# Mutations in a nanobody directed at a Parachlamydia phospholipase D-like protein

A phenylalanine on a β-strand, among tyrosine, tryptophan and leucine neighbours, marked the site on the target, a phospholipase D-like domain-containing protein from Parachlamydia acanthamoebae. The binder was a 120-residue nanobody (VHH), numbered sequentially rather than by an antibody scheme. All structures and changes in binding described here were computed predictions, not measurements.

Target sequence: MIELIDDAKSSIKVAMNVWSYKDISRALVRAKQRGVDVQIITIQSNKLQEAIAILTSGGIPIKWSESHYKWMLVDDYTFVNGSPN

Starting nanobody: QVQLVETGGGLVQAGGSLRLSCAASGNSISDYNMGWFRQAPGKQRELVAAINPEGNTKYADSVKGRFTISRDNTKGSVYLQMNSLKPEDTAVYYCAASLGYRRRRGETYWGRGTQVTVSS

The predicted pose of the binder on its target:
Amino acid sequence: MIELIDDAKSSIKVAMNVWSYKDISRALVRAKQRGVDVQIITIQSNKLQEAIAILTSGGIPIKWSESHYKWMLVDDYTFVNGSPN
Amino acid sequence: QVQLVETGGGLVQAGGSLRLSCAASGNSISDYNMGWFRQAPGKQRELVAAINPEGNTKYADSVKGRFTISRDNTKGSVYLQMNSLKPEDTAVYYCAASLGYRRRRGETYWGRGTQVTVSS
């Protein structure tokens, strides 16, 4: 996942749920710093507070959702879907 | 190597229904995560619905309760039943097939898309 984010050239749209956000959040901030259009859909949770703080301090907009699933679309082409687990 | 072909798009009045079909060939889709995406002019492609190999489904908030994704692995087909259509559902709809994000990097297959136009 991080390698896919680091290779992104134009856009990343990602829905996040309960998993380790910190390394992925830092990769997303690196992509934003490169000029990639990064959009986040996530839930509000105290368990995600540190990951969300990394994203917001990196200038990444967050869309709040009630859905608890994980997916990513990179450069309008590469689709990744997480299994429930 | 999976080839995907979408059918069932068209022009429909607001409040109407359409059923999209995605026919897969070249390989079995039984191990694939399947999804429907849509793209309106000038906008980025967005996920509409997804179904995993186990049959678990997920939906964008904007379509929950109106759209239903299903799969028939024997026929190699994926469907999107779209009810209570709104003008904002107007887009090109794409079928996608992907192995899980931990199994294969960058292996995603896309159809050519089918146009859905919802008039008021």

In the starting model, the binder's Phe37, Leu47, Ser98 and Thr108 surrounded that phenylalanine, the target's Phe79. Binder framework residue Trp110 lay against target Leu73 and Tyr77, while Gln44 and Asp61 added hydrogen bonds. Each trial mutated the best design so far, called the template, and was compared with it.

## Trial 1: N33S and Y59F

Introduced into this binder, N33S and Y59F were a predicted setback for binding. Asn33 in CDR1 had hydrogen-bonded to target Asn81, while Tyr59 in CDR2 only grazed target Ser67 and Tyr69. The shorter serine may have fallen short of Asn81, but the variant could not be placed reliably and neither mutation was tested alone.

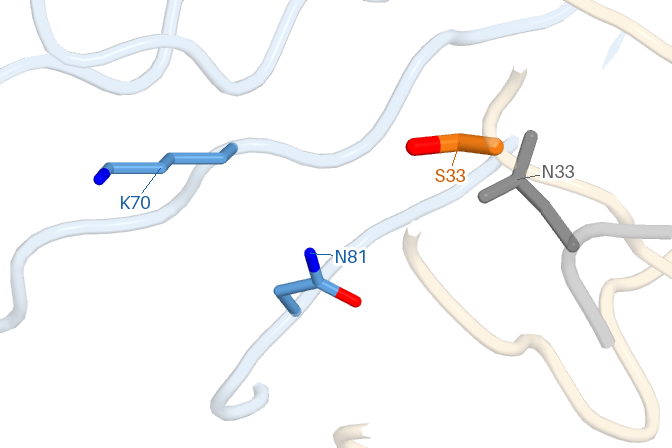
N33S near target Lys70 and Asn81, with the old side chain in gray, the new one in orange and target residues in blue. Only one of the repeated predictions is pictured each time, with dashes for its possible hydrogen bonds; the text counts only contacts that most of the models share.

## Trial 2: T108V

Binding with T108V was predicted to worsen. Thr108 in CDR3 had rested against target Phe79 and hydrogen-bonded to its backbone. The variant's position was uncertain, but valine has nearly threonine's shape without its hydroxyl, suggesting that this bond mattered.

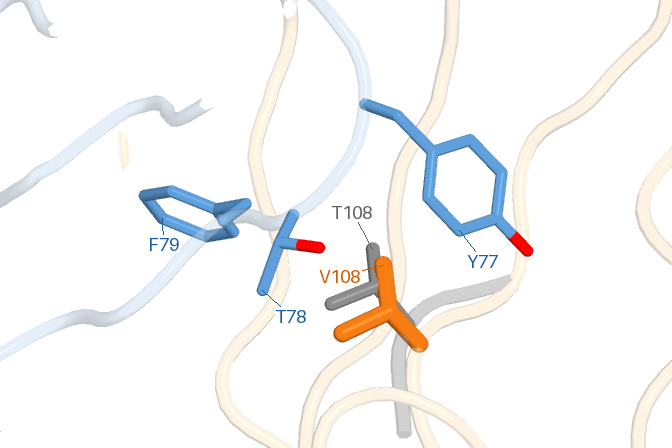
T108V laid onto the earlier design's pose, with target Tyr77, Thr78 and Phe79.

## Trial 3: N52Y

Owing to N52Y, the modelled complex weakened. Asn52 in CDR2 had only brushed target Pro84. A large ring may have been hard to accommodate beside that loop, although no dependable pose emerged to show it.

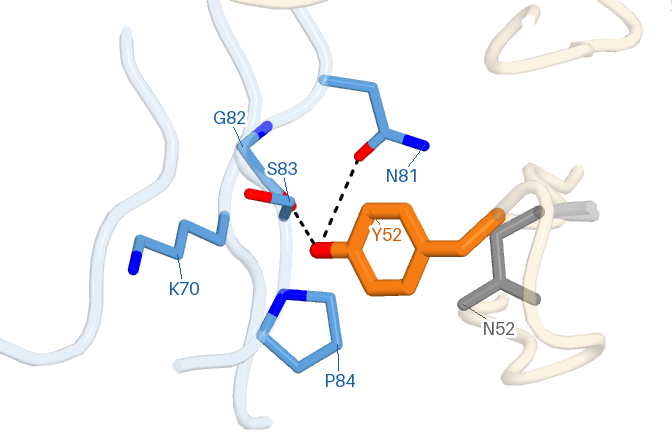
N52Y beside target Asn81, Gly82, Ser83 and Pro84.

## Trial 4: G106A

Introduced into this binder, G106A was a predicted improvement for binding. Like the glycine, Ala106 in CDR3 made only glancing contact with target Thr78, but nearby binder Thr108 now leaned against target Tyr77. Alanine restricts backbone motion and may have steadied the loop. This variant became the template.

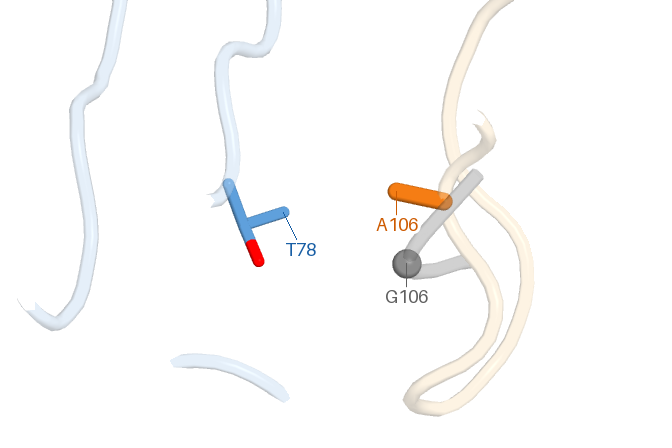
G106A beside target Thr78.

## Trial 5: T108W

Binding with T108W was predicted to worsen sharply. Thr108 had linked CDR3 to the target strand through hydrogen bonds with Tyr77 and the Phe79 backbone, and no credible arrangement was found for its replacement. Like valine, tryptophan lacks the hydroxyl, and its bulk probably added crowding.

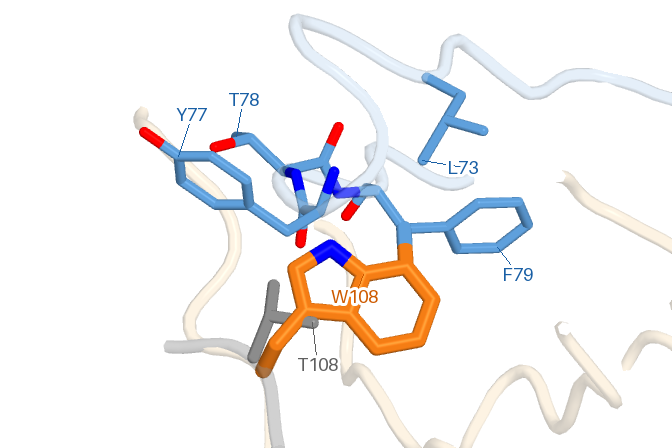
T108W with target Leu73, Tyr77, Thr78 and Phe79.

## Trial 6: A50I

Owing to A50I, the modelled complex stayed about as stable as before. Ala50 in CDR2 had scarcely reached target Phe79 and Asn81, whereas isoleucine pressed against both and against Trp71. Binder Gln44 and Asp61 also gained hydrogen bonds, but binder Lys58 lost its contacts with target Tyr69, Lys70 and Gly82. Gains and losses may have cancelled, and the template was unchanged.

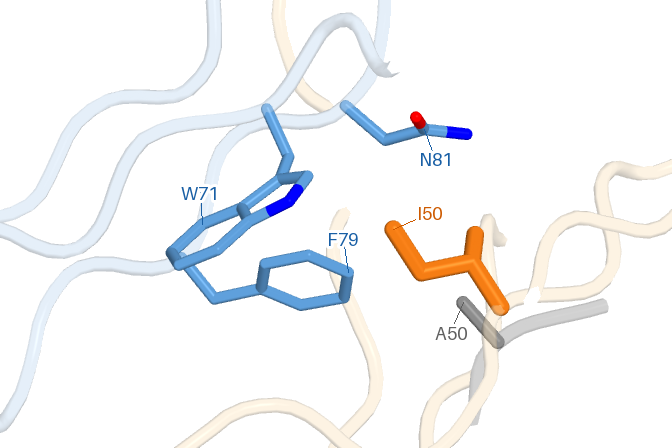
A50I with target Trp71, Phe79 and Asn81.

## Trial 7: Y101H

Introduced into this binder, Y101H was a large predicted setback for binding. Tyr101 in CDR3 had covered the target's nonpolar Met1, Leu4 and Val80. The smaller, more polar histidine may have suited that patch poorly in this template, but its contacts could not be established.

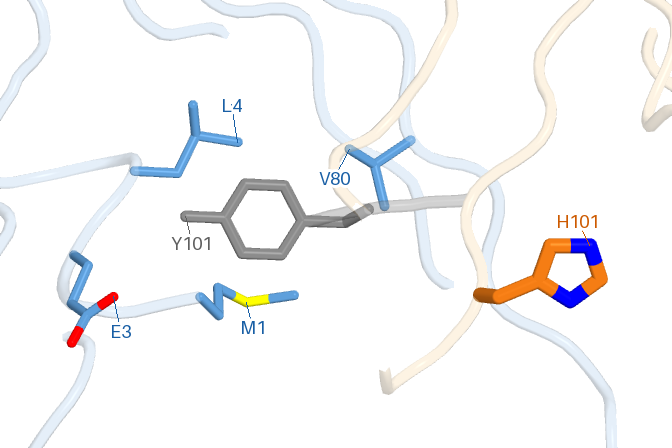
Y101H laid onto the earlier design's pose, with target Met1, Glu3, Leu4 and Val80.

## Trial 8: G35F

Binding with G35F was predicted to worsen greatly. Gly35 in CDR1 had lain just within reach of target Phe79, which other binder side chains already surrounded. The variant had no well-defined pose, plausibly because there was no room for another ring.

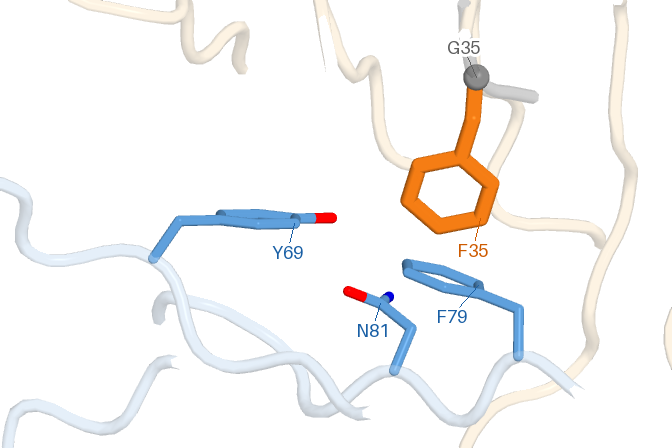
G35F with target Tyr69, Phe79 and Asn81.

## Trial 9: N52R and R104I

Owing to N52R and R104I, the modelled complex weakened. Asn52 had lightly touched target Asn81, and Arg104 in CDR3 had formed a salt bridge with target Asp7. The mutations put a long, positive side chain at position 52 and removed the charge at 104. With both changed and the pose unresolved, the cause remained open.

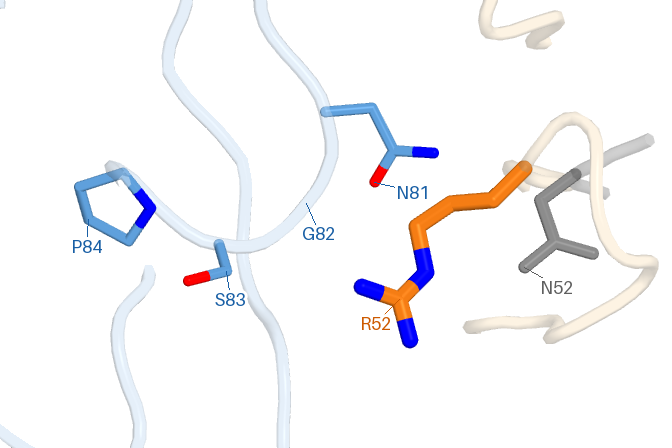
N52R beside target Asn81, Gly82, Ser83 and Pro84.

## Trial 10: Y101S and R104D

Introduced into this binder, Y101S and R104D were a major predicted setback for binding. Serine removed the ring that had covered target Met1, Leu4 and Val80, while aspartate put a negative charge where arginine had paired with target Asp7. Either could have contributed, and the model gave no trustworthy placement.

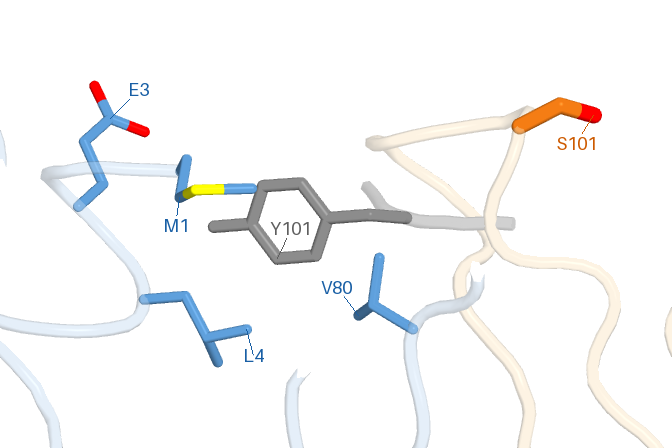
Y101S laid onto the earlier design's pose, with target Met1, Glu3, Leu4 and Val80.

## Trial 11: N52R and Y59F

Binding with N52R and Y59F was predicted to worsen. Arg52 reached further than asparagine, meeting target Ser83 and Pro84 and hydrogen-bonding to the Gly82 backbone. Phe59 kept a faint contact with target Ser67 but not Tyr69. Meanwhile, binder Asn33, Lys58 and Lys64 lost hydrogen bonds to target Asn81, Gly82 and Ser67, respectively. The new contacts apparently did not repay those losses, which could not be assigned to either mutation.

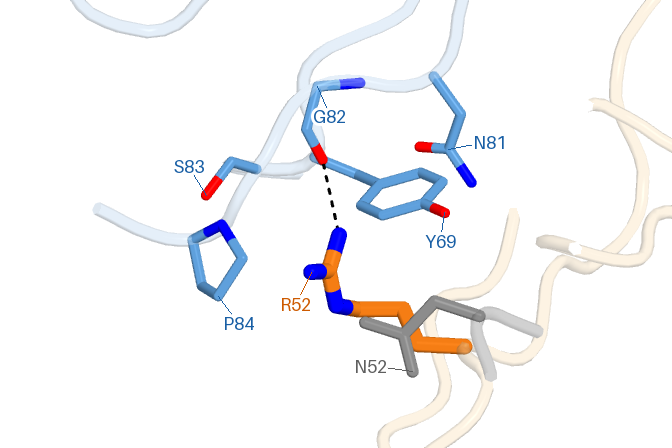
N52R with target Tyr69, Asn81, Gly82, Ser83 and Pro84.

## Trial 12: N33T and T108S

Owing to N33T and T108S, the modelled complex weakened severely, and its arrangement became uncertain. Threonine replaced the amide that had bonded to target Asn81. Serine kept the hydroxyl at position 108 but lacked the methyl group of a residue that had nestled against target Tyr77. Both changes were chemically modest, and their effects were not separated.

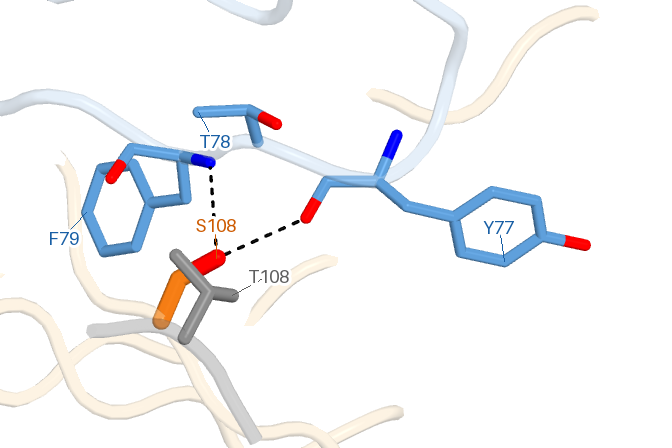
T108S with target Tyr77, Thr78 and Phe79.

## Trial 13: R104N

Introduced into this binder, R104N was a neutral change for predicted binding, and it was not retained. Arg104's salt bridge with target Asp7 disappeared, and asparagine made no lasting contact. The bridge therefore seemed dispensable, suggesting that its loss alone did not explain trials 9 and 10.

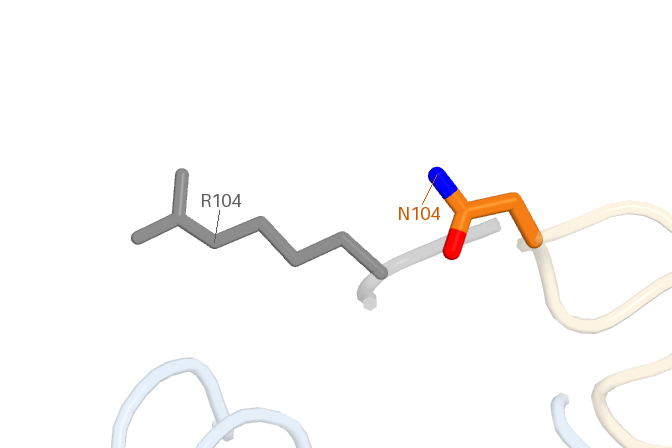
R104N with the old binder laid onto the new pose and no target residue close enough to be drawn.

## Trial 14: K58Q

Binding with K58Q was predicted to improve. Lys58 in CDR2 had lain against target Tyr69 and hydrogen-bonded to the backbones of Lys70 and Gly82. Glutamine kept the Tyr69 and Lys70 interactions, fitted more closely against Lys70, and bonded to Asn81 in place of Gly82. Binder Asp61 also gained hydrogen bonds to target Tyr69, and binder Gln44 met target Lys13. A neutral amide, able to both donate and accept hydrogen bonds, may have suited this polar spot better than a positive charge. K58Q joined G106A in the template.

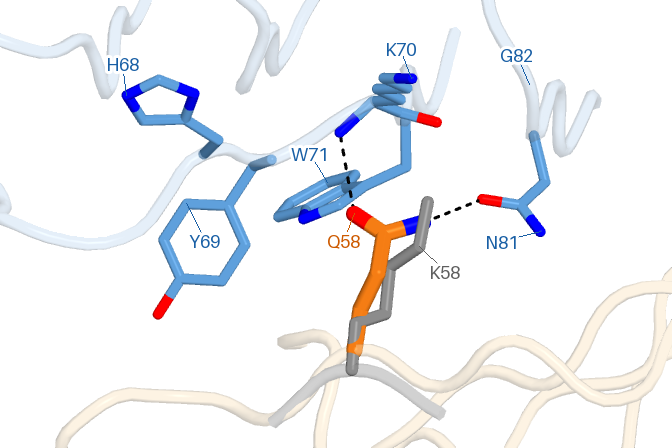
K58Q with target Tyr69, Lys70, Asn81 and Gly82.

## Trial 15: A50I and N52D

Owing to A50I and N52D, the modelled complex strengthened. Ile50 again filled space against target Trp71, Phe79 and Asn81, while Asp52, like asparagine, only skimmed Asn81. Binder Asn33 and Ala96 closed in on target Phe79 as Leu47 drew away, and binder Gln58 lost its close fit against target Lys70.

Because A50I alone had been neutral on the earlier template, the gain could have come from Asp52, from isoleucine working better alongside Gln58, or from both. Both mutations entered the template.

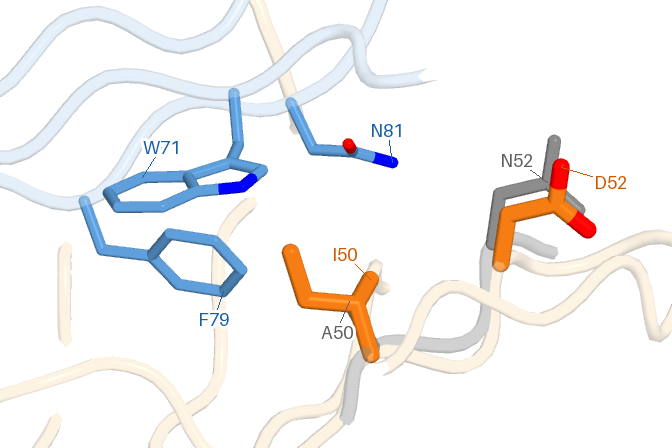
A50I and N52D with target Trp71, Phe79 and Asn81.

## Trial 16: Y101G and R103Y

Introduced into this binder, Y101G and R103Y were a neutral change for predicted binding, and they were not adopted. Tyr101 had lain across target Met1, Met72, Val80 and Pro84, and Arg103 in CDR3 had grazed target Glu3. Neither replacement kept a stable contact.

The contacts did not explain this tolerance, given the setbacks in trials 7 and 10. The revised CDR2 may have reduced reliance on Tyr101, or glycine and Tyr103 may have let the loop adjust.

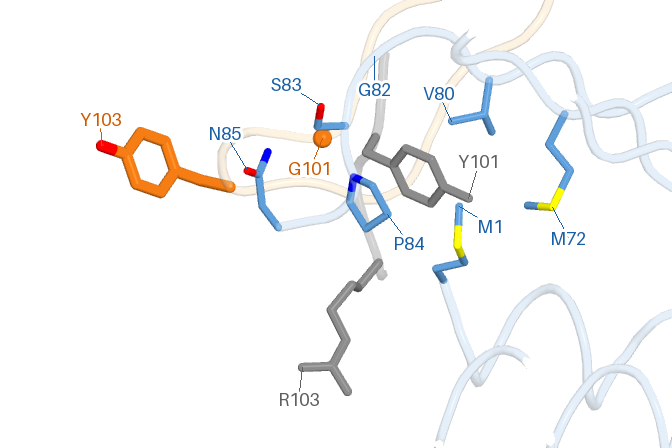
Y101G and R103Y with target Met1, Met72, Val80 and Pro84.

## The resulting design

The best design came from trial 15 and carried A50I, N52D, K58Q and G106A. It was predicted to bind far better than the starting nanobody, and its interface was modelled with confidence.

Final sequence: QVQLVETGGGLVQAGGSLRLSCAASGNSISDYNMGWFRQAPGKQRELVAIIDPEGNTQYADSVKGRFTISRDNTKGSVYLQMNSLKPEDTAVYYCAASLGYRRRRAETYWGRGTQVTVSS

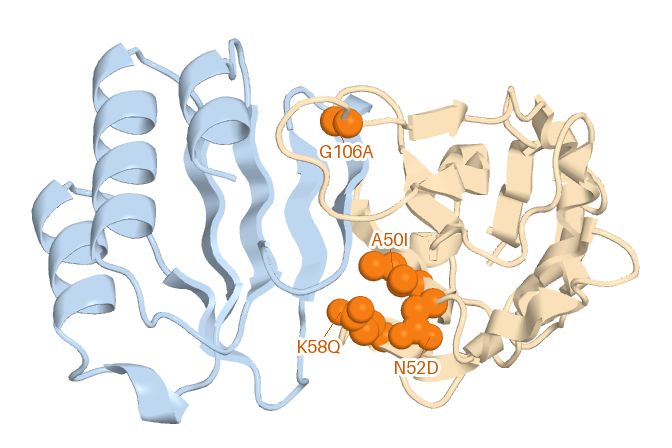
The whole final complex, with the target in pale blue, the binder in pale orange and side chains differing from the start as orange spheres.

## What this target wants from a binder

The predictions favored a close, largely nonpolar fit over target Trp71, Leu73, Tyr77 and Phe79. Binder Phe37, Leu47, Ile50, Ala96 and Trp110 supplied it, though of these only position 50 was varied. Binder Ser98 and Thr108 hydrogen-bonded to the Phe79 backbone, and the results at 108 pointed to threonine's combination of small size and a hydroxyl. Alanine was preferred to glycine at nearby 106.

Around target Asn81, the models favored amides: glutamine at binder position 58 and, on evidence from paired mutations only, asparagine at 33. Binder Gln44 and Asp61, never mutated, provided the outlying hydrogen bonds. Position 52 did best with a short aspartate, in company with Ile50. Tyrosine remained the safer choice at 101, although its importance appeared to depend on context, while the salt bridge from 104 seemed optional.

The predictions argued against large rings at binder positions 35, 52 and 108, valine at 108, histidine at 101 and, less clearly, arginine at 52. They also cautioned against adding contacts at the expense of hydrogen bonds the binder already made.